How does a small helical protein grip a surface that is part greasy helix and part loop, with exposed backbone and scattered charges among the hydrocarbon? It has to cover the nonpolar side chains without stranding polar groups that would otherwise bond to water. That is the problem posed by our target, a WYL domain-containing protein from Fluviicola, of which this sequence may be a single domain.

Target: MPQNKFAIARYSVIDELLKKNTYVKTSTIAETCKRNLGYEVSQRTIQLDLNSMKDDTFLGFFAPIEYCSKRKAYFYRDSDYQLGYQQLNLSELDLLEDVCNIASRHLKPDQRAILGDLLFKIKKRYIAK

Starting binder, a three-helix minibinder of 63 residues: MSPETEEIATLILINTVRIMKKGDPEFRRKLIRSLRKNIKKYEKEEPIISLIFKVALEYVESQ

This is the structural model for those sequences.
């Protein structure tokens, strides 16, 4: 993971705030992180988190986060955006099957089992939408 | 596997698929570089996460 485990929890907080509110200030993000996660989060860390959610090709959010200078707050440009698996569609599920099939050719049996279990859980969570 | 590890692994795979679906060569290059770096970075302390990076890289390079 290029980010430590606490970063993923912060991204979830940010996503929930941006989904519930049209405009979100970094102070609100910091307060919510302290309340929900139990530690202080600096404004610089929150700005780095927002940039990572926008541009981190490894984590894959490509979140449509923009800054409104009039309101001094962040917002999702696309109101239909959902973090992670919430936007997975059938064609993306087909591609995930391909990912697993291709990789399985070079995996040991225990590694194949791990991947198979993960794919099953992904399909279960995303298809239920 | 822990719920956090499962969530991270899921995000790695979904993001890989979404980047490749977009077909942007610049994002593909960034993705490959990131995958190779993270395979090595997590190999010892988070072997499941490193495995998922290897899975993603295999897919990307097969395309």
């Amino acid at each position: 993971m290029p980010q430590n485990k606490f970063a993923i929890a912060r991204y979830s907080v940010i996503d929930e705030l941006l989904k519930k509110n049209t405009y979100v200030k970094t102070s609100t993000i910091a307060e919510t992180c302290k309340r929900n996660l139990g530690y202080e989060v600096s404004q610089r860390t929150i700005q780095l988190d927002l940039n990572s959610m926008k541009d981190d090709t490894f984590l894959g959010f490509f979140a449509p986060i923009e800054y409104c200078s009039k309101r001094k707050a962040y917002f999702y440009r696309d109101s239909d955006y959902q973090l992670g698996y919430q936007q997975l569609n059938l064609s993306e599920l087909d591609l995930l099957e391909d990912v697993c099939n291709i990789a399985s050719r070079h995996l040991k049996p225990d590694q194949r089992a791990i991947l198979g279990d993960l794919l099953f859980k992904i399909k279960k969570r995303y298809i239920a939408k | 596997m822990s719920p956090e590890t499962e969530e991270i692994a899921t995000l790695i795979l979904i993001n890989t698929v979404r980047i490749m679906k977009k077909g942007d060569p610049e994002f593909r290059r960034k993705l490959i570089r990131s995958l190779r770096k993270n395979i090595k970075k997590y190999e010892k302390e988070e072997p499941i996460i490193s495995l998922i990076f290897k899975v993603a890289l295999e897919y990307v390079e097969s395309q």

All the structures and binding outcomes here come from computation, and none has been measured. Mutations are always in the binder. Each mutant is built on, and compared with, the best design so far, called the reference.

Is the binder predicted to bind better or worse after V17T, F27L and L51I? Neither; it should be similar. In helix 1, V17 rests against target L95, which threonine only grazes. L27 in helix 2 still meets target F62, and I51 in helix 3 still meets target Q111. These fairly conservative swaps seem to preserve enough of the fit, and the starting design remains the reference.

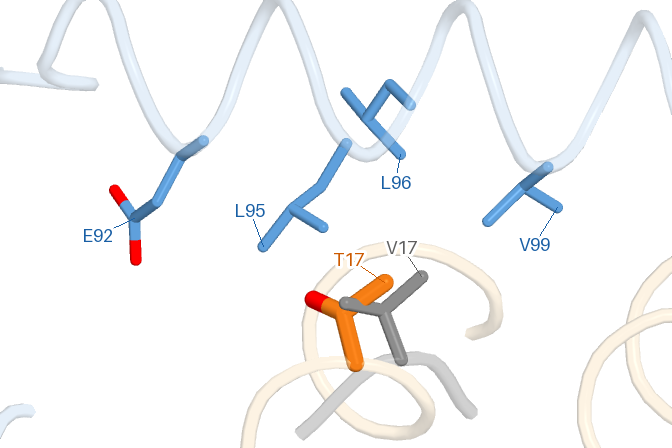
V17T near target E92, L95, L96 and V99, with the old side chain in gray, the new one in orange and target residues in blue. Dashes in these pictures mark polar contacts in a single prediction; the discussion ignores those that don't recur across predictions.

Do N38D and F53I give the target a stronger partner than the reference? No, the prediction is an equivalent one. In helix 2, D38 leans on target F58, which asparagine hardly reached, while in helix 3, I53 gives up phenylalanine's contact with that same ring. The changes may cancel, or both may matter little.

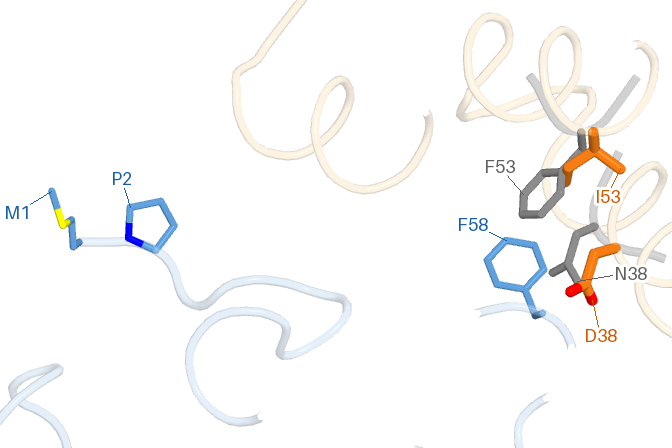
N38D and F53I with target M1, P2 and F58.

Suppose we can only afford mutants that improve binding: does E4S, L51F, F53Y qualify? It doesn't; predicted binding is flat. F51 spreads beyond target Q111 to L107, I114 and L115, but Y53 leaves target F58 and S4, in helix 1, leaves target K5. The whole binder shifts, and its E6 loses a salt bridge to target K121, so the wider coverage may be offset elsewhere.

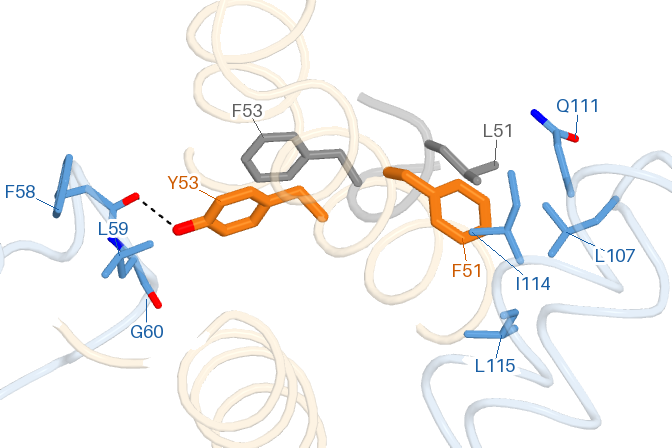
L51F and F53Y with target F58, L59, L107, Q111, I114 and L115.

What is the expected affinity change for I8F, V17Y and I49M? A decrease. In helix 1, F8 extends from target I8 to P2, N4 and K5, and Y17 adds target E92 to L95. M49 in helix 3, like the isoleucine before it, makes no lasting contact. Meanwhile binder K21 loses target S91 and L95, and binder N15 loses target G60. The large rings may disturb how helix 1 sits despite touching more.

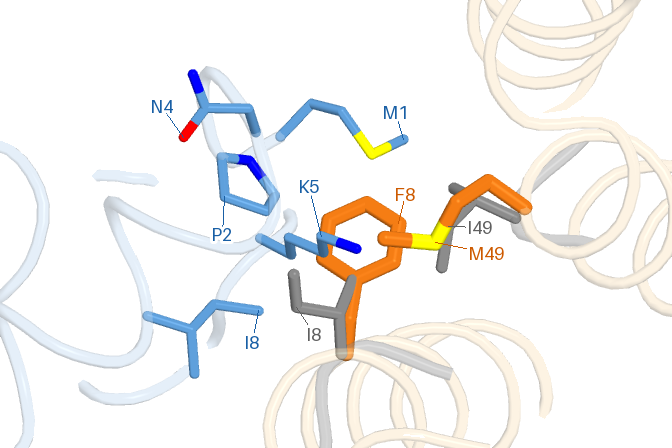
I8F and I49M with target M1, P2, N4, K5 and I8.

Is the mutant with I19L, L31Y and E46D going to bind worse? No, it is predicted to bind better. L19 in helix 1 keeps its hold on target F62, and Y31 in helix 2 joins it there, where leucine only brushed target T57. In the binder's loop, D46 trades a salt bridge with target K5 for contact with M1. Surrounding F62 with another ring is a plausible gain, though no mutation is tested alone. All three carry forward into the new reference.

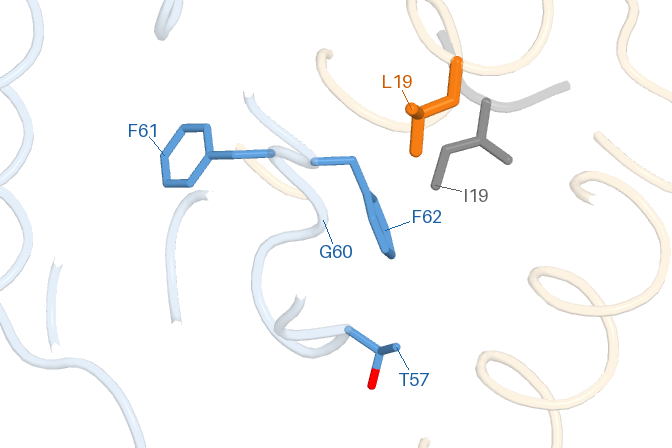
I19L beside target T57, G60, F61 and F62.

Would L11Q, D24S and V60I make a stronger or a weaker candidate? Weaker, the model suggests. L11 in helix 1 nestles among target I8, L59, F61 and Y85, and glutamine retains only the two aromatics. Binder positions 24 and 60 stay off the interface. The likeliest cost is a polar amide in a greasy pocket.

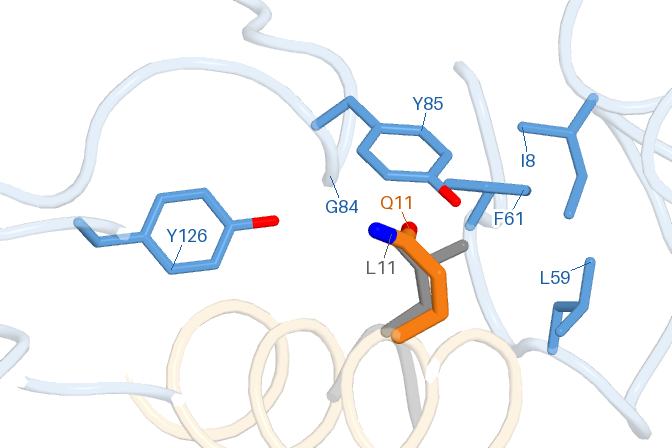
L11Q among target I8, L59, F61, G84, Y85 and Y126.

Should binding be better or worse after E4D, L51T and Q63R? Worse, by the prediction. L51 in this reference covers target L107, Q111 and I114; threonine hydrogen-bonds to Q111 but abandons the other two. D4 still touches target K5 without bonding to its backbone, and R63, at the binder's tail, has no stable partner. A new hydrogen bond may be poor payment for uncovered hydrocarbon.

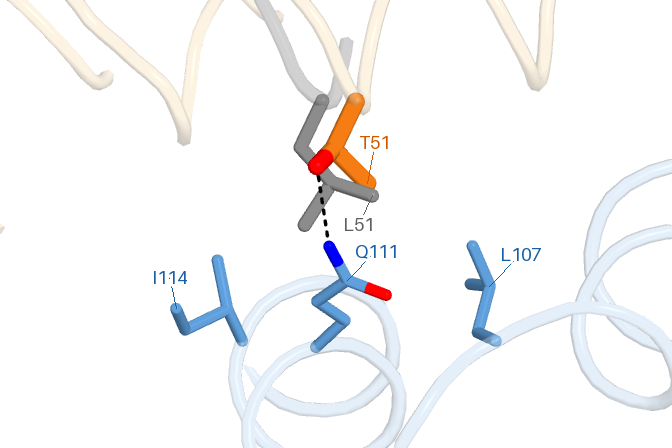
L51T with target L107, Q111 and I114.

Do D46P and I52L offer the target a stronger partner? No, a weaker one is predicted. L52 in helix 3 settles against target L118, which isoleucine only skimmed, while P46 draws away from target M1. The contacts don't readily explain the loss, although proline could constrain the loop unfavorably.

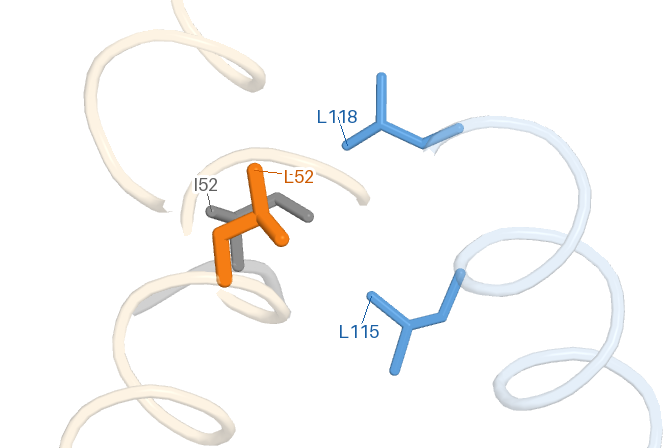
I52L near target L115 and L118.

If only improvements are worth making, does R18N, L19D, F27L qualify? It doesn't; computed binding goes down. R18 in helix 1 forms a salt bridge with target E92 and hydrogen-bonds to the backbone of Q82 and G84. The shorter asparagine merely touches target Q86. D19 and L27 both stay against target F62, but this puts a carboxylate beside a nonpolar ring. Either that mismatch or the lost bonds could be responsible.

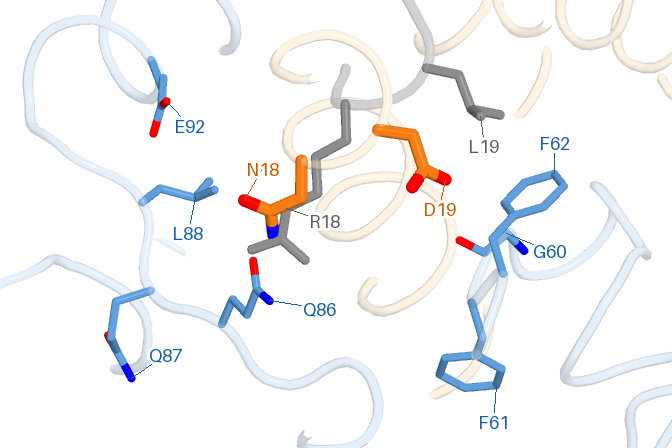
R18N and L19D with target F61, F62, Q86, L88 and E92.

What affinity change should we expect from E4K, Y42F and V55L? A decrease. V55 in helix 3 fits against target A103 and L115, whereas leucine exchanges A103 for C100. K4 loses the bond to the backbone of target K5, and F42 in helix 2 keeps target F58 and adds P2. Binder T10 also loses target I122 and Y126, hinting that the helices sit differently, perhaps because of the extra bulk at 55.

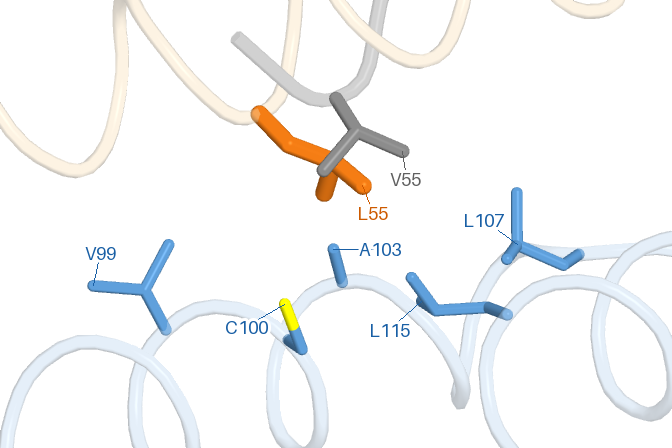
V55L with target V99, C100, A103, L107 and L115.

Will the mutant with N15K, Y42F and V55A bind worse? Yes, worse, according to the model. N15 in helix 1 hydrogen-bonds to the backbone of target L59 and lies along G60 and F61. Lysine stays by this loop but loses the bond. A55 keeps target L115 without reaching A103, and F42 remains on target F58. Both the missing bond and the smaller side chain at 55 are reasonable suspects.

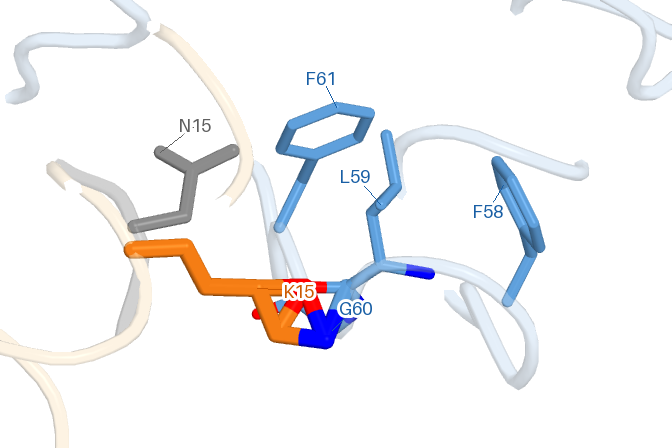
N15K beside target F58, L59, G60 and F61.

Would N15Y with L51N be a stronger or a weaker candidate? Far weaker, the prediction says. Y15 bonds to the backbone of target F61 instead of L59, and binder L11 loses target I8 and L59. N51, like threonine earlier, bonds to target Q111 while leaving L107 and I114. Two separate parts of the interface appear to suffer at once.

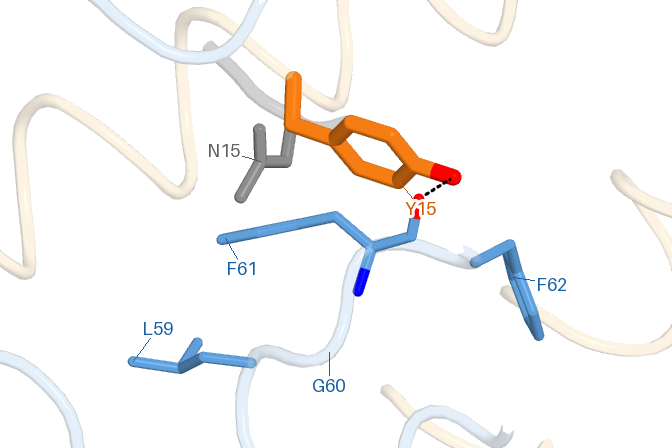
N15Y beside target L59, G60, F61 and F62.

Does predicted binding get better or worse after T16M and F27H? Better. T16 in helix 1 has no consistent partner, but the longer, flexible methionine reaches target V99. H27 keeps a ring against target F62. Binder L13 also gains target L96, and binder I12 gains target F58. Fuller nonpolar coverage may be the reason, although the two mutations cannot be separated. Both carry forward into the new reference.

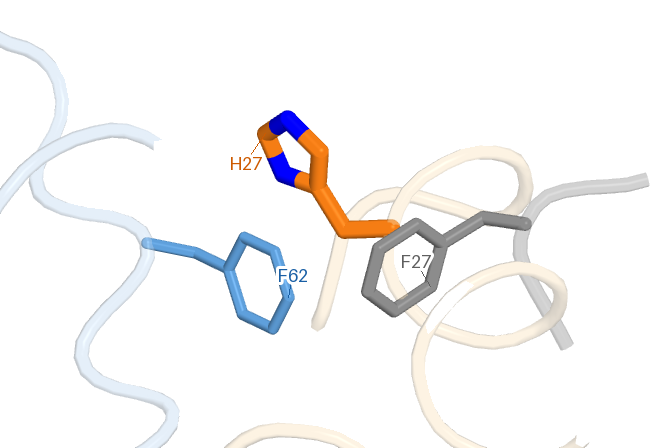
F27H next to target F62.

Do E4I, R18Q and E58K give the target a stronger partner? No, an equivalent one is expected. Q18 replaces the salt bridge to target E92 with a hydrogen bond and also bonds to the backbone of G84, while binder K22 picks up a salt bridge to E92. I4 lies against target N4 and K5. K58 in helix 3 touches target A103 and H106 just as glutamate does. Position 18 may need reach and hydrogen bonding more than charge.

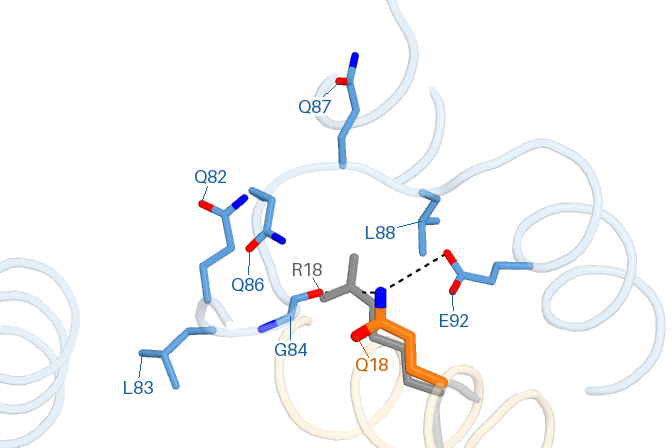
R18Q with target Q82, G84, Q86, L88 and E92.

On a budget reserved for better binders, does N15Y with E58L qualify? It doesn't; predicted binding falls steeply. L58 keeps target A103 and H106. Y15 bonds to the backbone of target G60 and F61 rather than L59, and binder L11 again loses target L59. Both mutants containing N15Y fare very badly, which suggests that tyrosine is too bulky here, whatever bonds it makes.

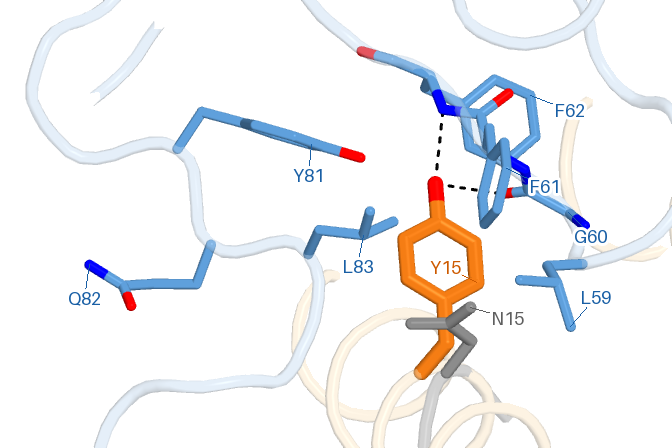
N15Y with target L59, G60, F61, F62 and Q82.

What is the expected affinity change for Y42L and D46E? None to speak of. L42 keeps target F58 but loses P2, and E46 touches target M1 more firmly than aspartate does. Since this restores the original glutamate, E46D may have contributed little to the earlier gain.

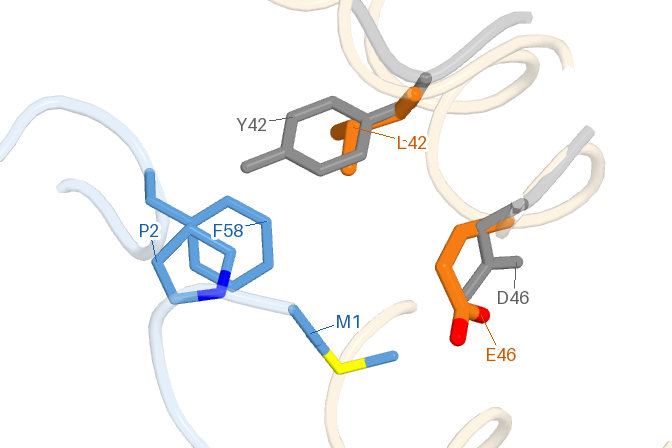
Y42L and D46E with target M1, P2 and F58.

Is the mutant with V17L and Q63L going to bind worse? No, it is predicted to bind about equally. L17 retains target L95 and L96 and swaps E92 for V99, while L63 loses a faint contact with target I102. One aliphatic side chain seems to serve as well as another at 17, and the reference stands.

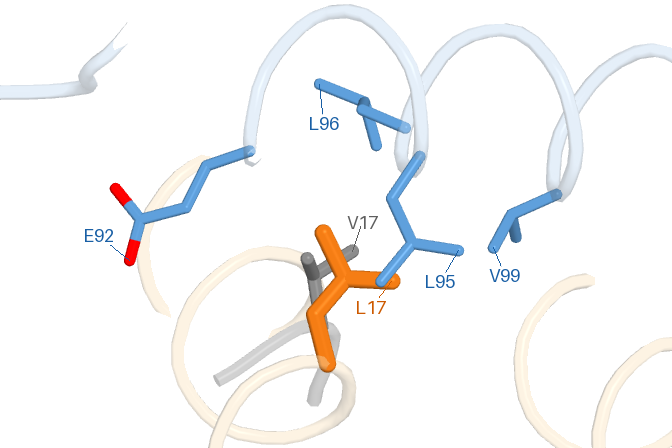
V17L with target E92, L95, L96 and V99.

The best design overall carries T16M, I19L, F27H, L31Y and E46D. It is predicted to bind far better than the start, with a confidently modelled interface.

Final binder: MSPETEEIATLILINMVRLMKKGDPEHRRKYIRSLRKNIKKYEKEDPIISLIFKVALEYVESQ

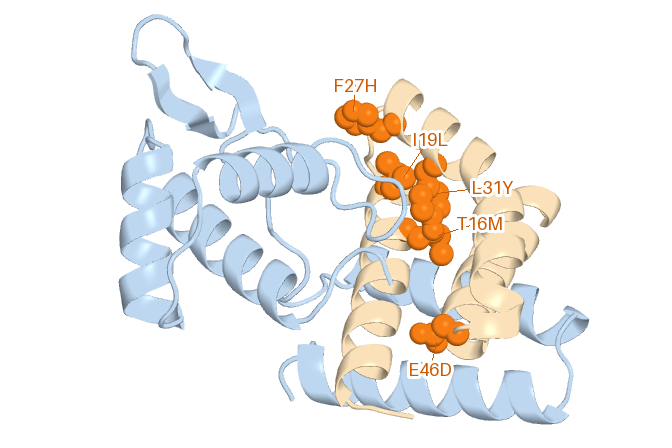
The final complex, with the target in pale blue, the binder in pale orange and side chains that differ from the start as orange spheres.

So what does this target want? Bearing in mind that every mutation was tested in company, the predictions favor a largely nonpolar helix 1. That means leucine at 11 for the pocket of target I8, L59, F61 and Y85, and methionine at 16 and a modest aliphatic residue at 17 for target L95, L96 and V99. They also favor a compact asparagine at 15 bonding to the backbone of target L59, and a long hydrogen-bond donor at 18 for target E92.

Around target F62, the favored arrangement is leucine at binder position 19 with rings at 27 and 31. In helix 3, it is a hydrophobic residue at 51 facing target L107, Q111 and I114, and valine at 55 against target A103 and L115. The predictions argue most strongly against tyrosine at 15. More tentatively, they discourage lysine there, polar residues at 11 and 51, asparagine at 18 with aspartate at 19, large rings at 8 and 17 together, and resizing 55.